A serine at the end of a glycine-rich stretch of helix marked the binding site on the target, an Hpt domain-containing protein from Candidatus Binatus sp. Its partner was a 76-residue minibinder. All structures and binding effects described here were computed, not measured.

Target sequence: MPDRVIVEVDEDLSDLIPGFMAHKRADINTIFDAVTRRDYAEIGRIAHRVKGEGGSYGFDAMTEIGRSLEHAAATRDDGAVTTLARQLLSYLDRVEVVFQPAKD

Starting binder: MDVEEAFEIVETLLNSGLSDKEIKKLLKALQRRGAYKELKVNVEQTTVEFTDKNGDTKEYFMPKSDAKKLEKILKQ

This is the structural model for those sequences.
Amino acid sequence: MPDRVIVEVDEDLSDLIPGFMAHKRADINTIFDAVTRRDYAEIGRIAHRVKGEGGSYGFDAMTEIGRSLEHAAATRDDGAVTTLARQLLSYLDRVEVVFQPAKD
Amino acid sequence: MDVEEAFEIVETLLNSGLSDKEIKKLLKALQRRGAYKELKVNVEQTTVEFTDKNGDTKEYFMPKSDAKKLEKILKQ
Repeated sequence: MPDRVIVEVDEDLSDLIPGFMAHKRADINTIFDAVTRRDYAEIGRIAHRVKGEGGSYGFDAMTEIGRSLEHAAATRDDGAVTTLARQLLSYLDRVEVVFQPAKD
Repeated sequence: MDVEEAFEIVETLLNSGLSDKEIKKLLKALQRRGAYKELKVNVEQTTVEFTDKNGDTKEYFMPKSDAKKLEKILKQ
């Protein structure tokens, strides 16, 4: 049984999806680096962006992970940050975007 | 999703580095998903007003620079 997460996205956003996905993967790499530097402010800023952009594209699980990351950064919890960043990476690997006609 | 979440998303988008055209697309998609029925900005008062799908309204403050940017996007 495929371990995929279906996300339905309006087709007029289709040109934005590749850049969005690539940017979120880069954000994950930045979070891992920021943990080694103990830069929780940067982790928090990235987490806040992950939460909001997740919501803007309708990636609900991303929103939840972003919110948890933001909290983990605020409490300086390296273990939680690392765990949540891995969860986000796993989520991105499992996402299958299905485009649907935008209803005007 | 409620209008408070919609406001947080709008706030994120205005500070995202995306172009005005890209932000407008995302705002329209958010509206199509039912997060809000109508969105009005008052730059003088630095507020944004969301009307939910039931016709109820909520108003939020935002930085003036954000309000000006949002007004520009909505007028396009």

The serine, target S56, met I9 and L13 from the binder's first helix and L26 and R33 from its second. Each mutant was made from the baseline, the best design up to that point, and compared with it.

## Mutant 1: L30M

Binder L30, in the second helix, only grazed target G55. With methionine there, predicted affinity was essentially unchanged, and the baseline stood. M30 rested against target S56, while binder R32 lost its salt bridge to target D104, changes that may have offset each other.

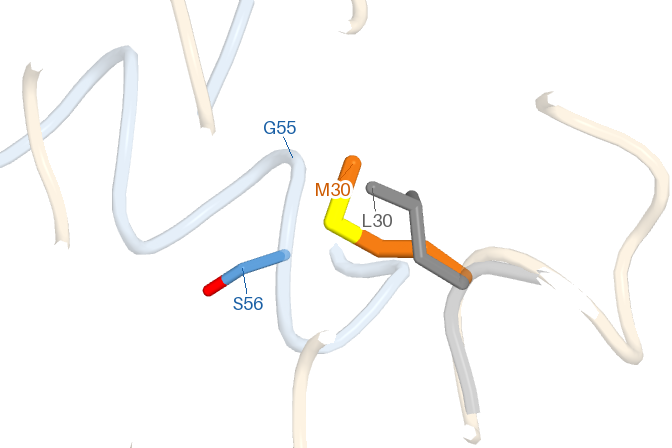
L30M beside target G55 and S56, with the old side chain gray, the new one orange and target residues blue. Each close-up shows one of several predicted models, with close polar atoms joined by dashes; the text follows the consensus of the predictions, so the two can differ.

## Mutant 2: L26A

Binder L26, in the second helix, nestled among target L13, L16, S56 and Y57. Alanine brought a large predicted loss and was not kept. No reliable binding arrangement emerged, probably because a methyl group could not fill this largely hydrophobic patch.

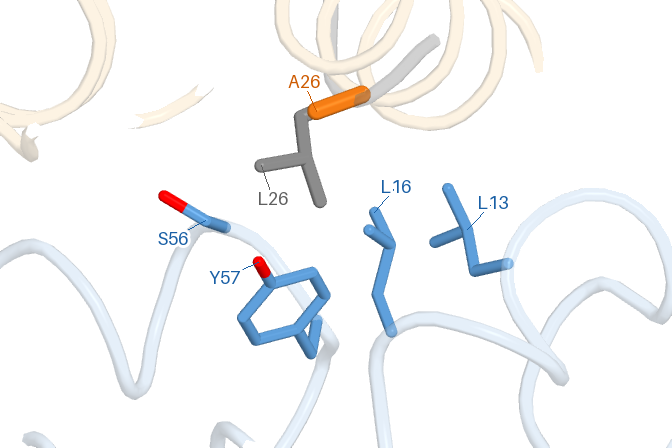
L26A with target L13, L16, S56 and Y57.

## Mutant 3: R33E

Binder R33 hydrogen-bonded to the backbone of target G55 and S56. The glutamate mutant ranked far lower and was discarded. It could not be placed on the target with confidence. Arginine can donate hydrogen bonds to the carbonyls exposed at a helix end, whereas glutamate would likely be repelled by them.

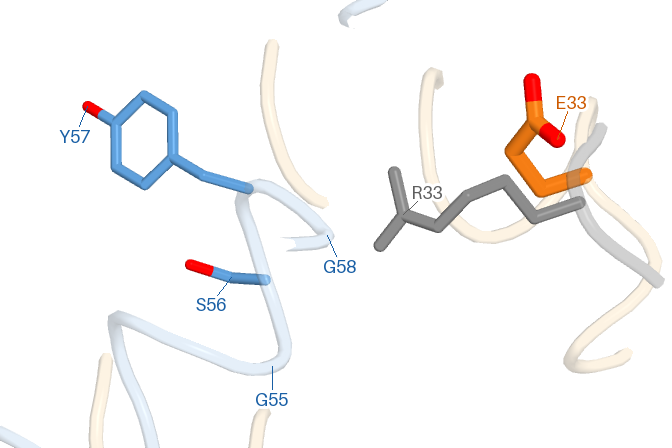
R33E with target G55, S56, Y57 and G58.

## Mutant 4: E22D

Binder E22, early in the second helix, lay against target L16. The aspartate mutant was predicted to bind better and became the baseline. D22 touched the same leucine, so the contacts did not explain why a shorter side chain of the same charge was favored.

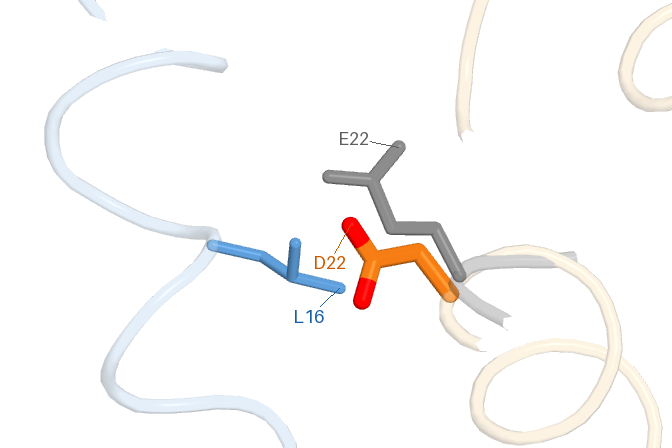
E22D beside target L16.

## Mutant 5: I9Q/T12L

In the binder's first helix, I9 covered target G55 and S56, and T12 leaned on target R49 and G52. Predicted affinity decreased sharply, and neither replacement was kept.

Q9 lay against target G52, hydrogen-bonding to its backbone and to target S56, while L12 met target H48 and R49. Binder L30 took over from binder L13 against target S56, and binder D22 came near the like-charged target D15. The new hydrogen bonds may not have repaid the cost of burying a polar amide, although the effects of the replacements could not be separated.

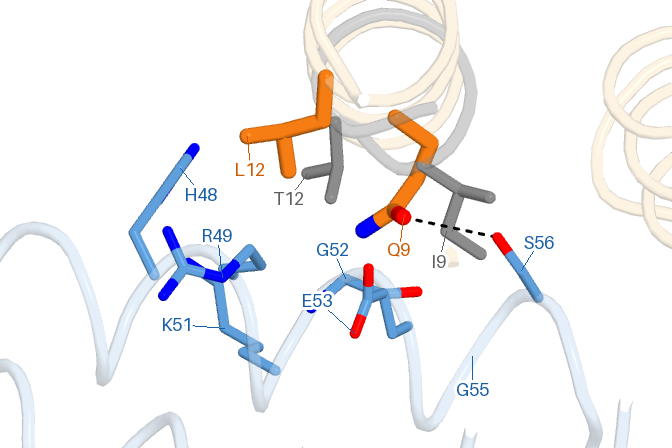
I9Q/T12L with target residues including H48, R49, G52, G55 and S56.

## Mutant 6: I9F/E11Q

Binder I9 sat over target G55 and S56, while E11, on the same helix, just brushed target H48. This mutant was expected to be a weaker binder and was set aside.

F9 lay on target G52 and E53, and Q11 had no lasting contact. Binder E5 packed against target K51 and formed a salt bridge with it, but binder E8 approached the like-charged target E70. Binder T12, L13 and L26 lost their packing with target G52, S56 and L13, respectively. The bulky ring may have shifted the interface, though E11Q could also have contributed.

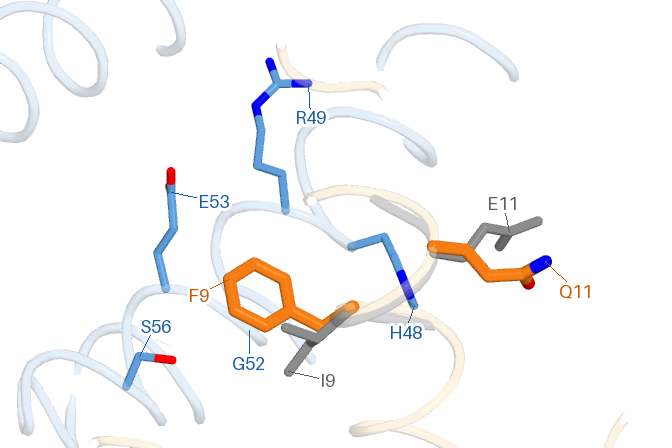
I9F/E11Q near target H48, R49, G52, E53 and S56, with the old binder laid onto the new pose.

## Mutant 7: A29I

Binder A29, in the second helix, touched target L13. The isoleucine mutant was predicted to bind far worse, so alanine stayed. No convincing complex was found, suggesting too little room for a branched side chain.

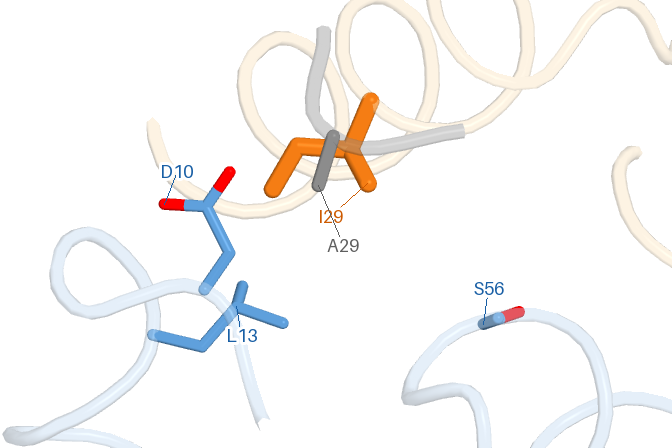
A29I with target D10, L13 and S56.

## Mutant 8: L26A

This replacement recurred in the baseline carrying D22, where binder L26 contacted target L13, L16 and Y57. It again ranked far lower and was dropped. A26 scarcely reached target L13, and a new contact between binder A29 and target D10 apparently could not make up for the missing hydrophobic bulk.

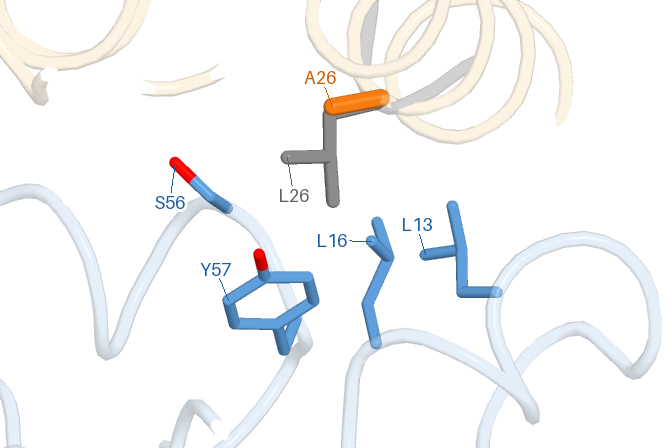
L26A with target L13, L16, S56 and Y57.

## Mutant 9: I9V/L18P

Binder I9 rested on target G55 and S56, and L18, in a binder loop, skimmed target Y57. The pair gave a large predicted loss and was not retained. V9 still covered target G52, G55 and S56, P18 made no persistent contact, and binder M1 reached target G55. These contacts offered little explanation. Proline may have strained the loop, or the smaller valine may have fitted less snugly.

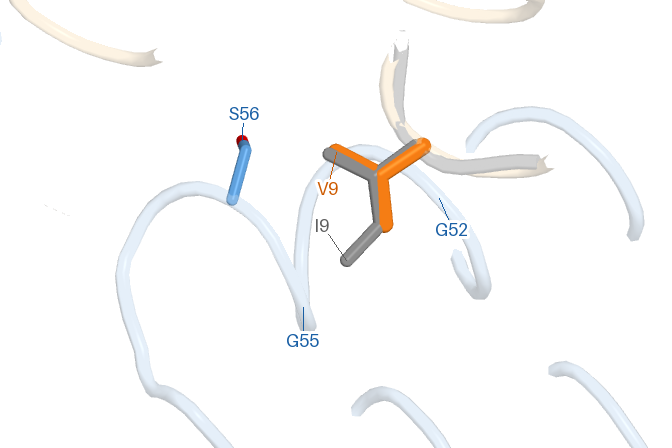
I9V with target G52, G55 and S56.

## Mutant 10: A29L

Leucine replaced binder A29, whose methyl group met target L13. Predicted affinity decreased greatly, leaving the baseline unchanged. As with isoleucine, there was no dependable placement on the target. Since the two side chains branch differently, size was the likelier problem than shape.

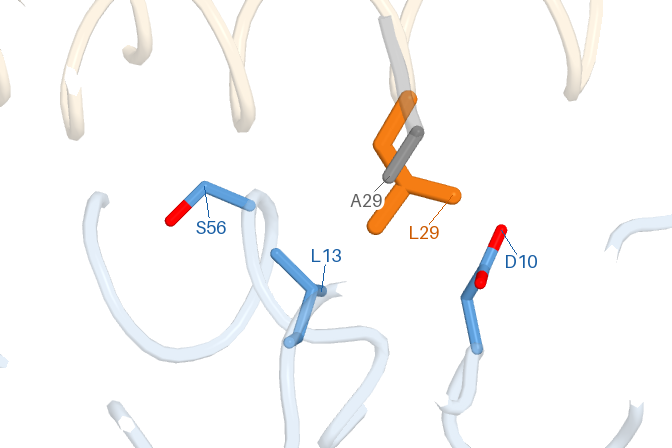
A29L with target D10, L13 and S56.

## Mutant 11: K25E

Binder K25, in the second helix, formed a salt bridge with target D15. The mutant was expected to be a much weaker binder, and lysine remained. The modelled complex was uncertain, plausibly because reversing the charge turned attraction into repulsion along an acidic stretch of the target.

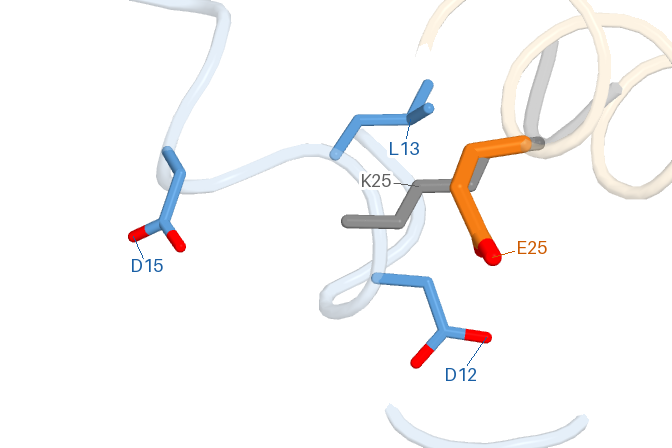
K25E with target D12, L13 and D15.

## Mutant 12: V48A

Binder V48, in the second strand, had no regular contact with the target. The mutant ranked about level with the baseline and was not adopted. A48 also stayed out of the interface, which probably explained the tolerance.

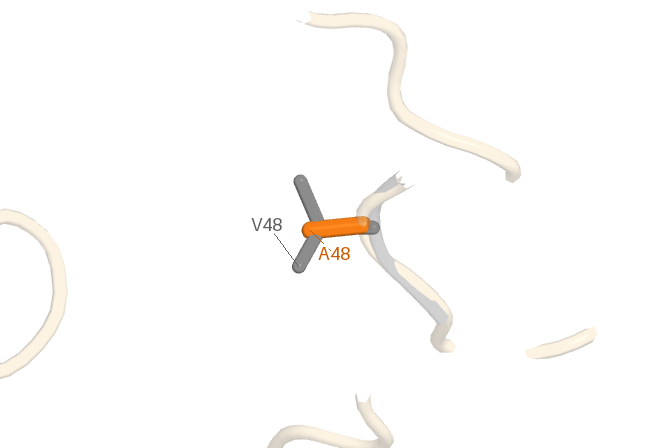
V48A, with no target residue close enough to be drawn.

## Mutant 13: I9T

Binder I9, lying across target G55 and S56, was here replaced on its own. The threonine mutant was predicted to bind far worse and was discarded. T9 packed only against target S56, leaving target G55 to binder M1. Glycines leave a shallow surface on a helix, and threonine was probably too short and polar to cover it well. This made position 9 a plausible contributor to the predicted losses in mutants 5, 6 and 9.

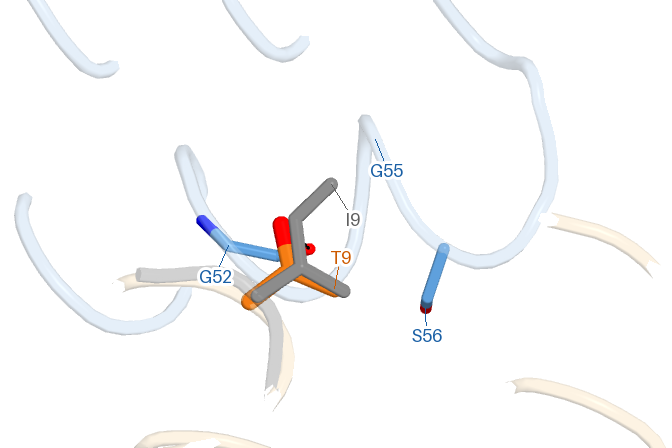
I9T with target G52, G55 and S56.

## Mutant 14: T12V/L26A

Binder T12 touched target R49 and G52, while binder L26 sat against target L13, L16 and Y57. A large predicted loss followed, and the baseline stood. V12 kept threonine's contacts and added target E53, A26 hardly reached target L13, and binder A29 met target D10. L26A alone had already ranked far lower, so it likely masked any effect of valine.

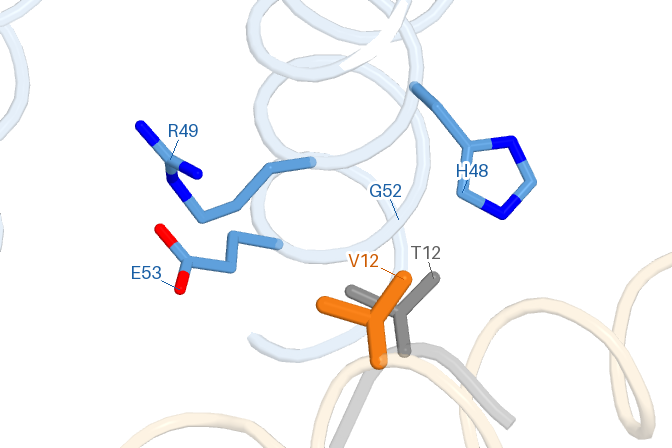
T12V with target H48, R49, G52 and E53.

## Mutant 15: R33Y

Tyrosine replaced binder R33, the hydrogen-bond partner of the backbone at target G55 and S56. The mutant ranked far lower and was dropped. It had no well-defined position on the target. A rigid ring bearing a hydroxyl presumably could not reproduce arginine's reach, positive charge and spread of donors.

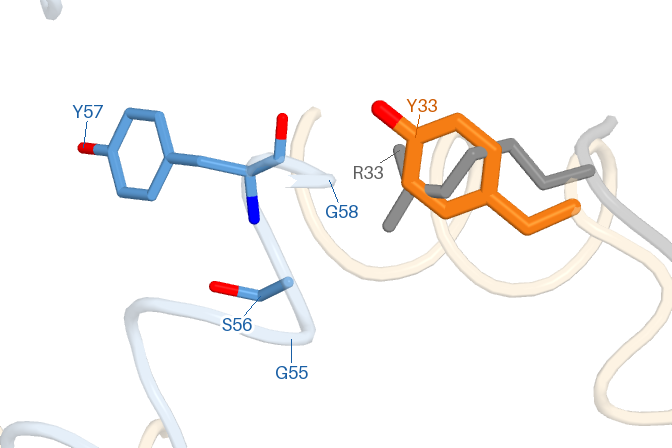
R33Y with target G55, S56, Y57 and G58.

## Mutant 16: V3L/T12V

In the binder's first helix, V3 made no sustained target contact, and T12 lay on target R49 and G52. Predicted affinity increased, and both replacements entered the baseline.

L3 remained out of steady contact, and V12 had the same partners as threonine, so the contacts did not account for the predicted gain. Exchanging a hydroxyl for a methyl may have suited the glycine and the arginine's aliphatic stem, while leucine favors a helix more than valine does. Neither replacement was tested alone, so neither could be given the credit.

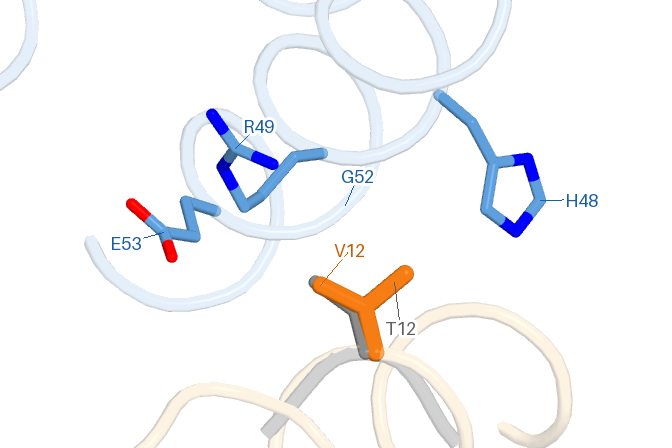
T12V with target H48, R49, G52 and E53.

## What the target favors

The best design overall was mutant 16, carrying V3L/T12V/E22D. It ranked far higher than the starting binder, and its interface was predicted with confidence.

Final binder: MDLEEAFEIVEVLLNSGLSDKDIKKLLKALQRRGAYKELKVNVEQTTVEFTDKNGDTKEYFMPKSDAKKLEKILKQ

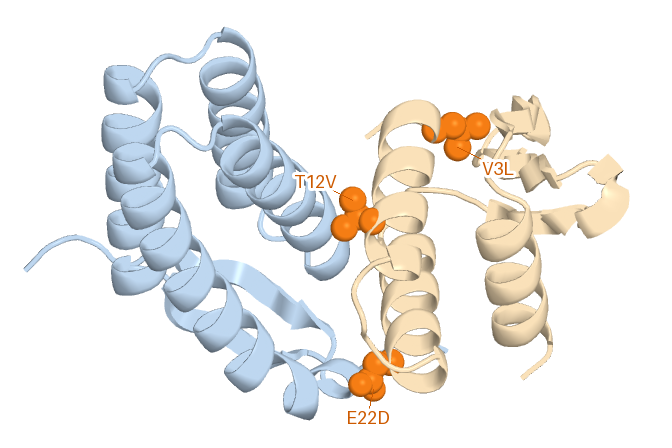
The final complex, with the target pale blue, the binder pale orange and the side chains of V3L/T12V/E22D as orange spheres.

The predictions favored closely fitting hydrophobic side chains around target S56. On the binder's first helix, I9 covered target G52, G55 and S56, flanked by binder V12 and L13. On its second helix, position 26 called for leucine's bulk against target L13, L16, S56 and Y57, while position 29 was best left as a small alanine.

Around this core, the predictions favored binder R33 as a donor to the backbone of target G55 and S56, binder K25 as a positive partner for target D15, and aspartate over glutamate at binder position 22. The final model also showed salt bridges from binder E5 to target R67, binder E8 to target K51, and binder R32 to target D10 and D12, though these positions were never varied.

In the binder, the predictions argued against shrinking L26, enlarging A29, placing a small polar residue at position 9, reversing the charge of K25, or exchanging R33 for an acidic or aromatic side chain.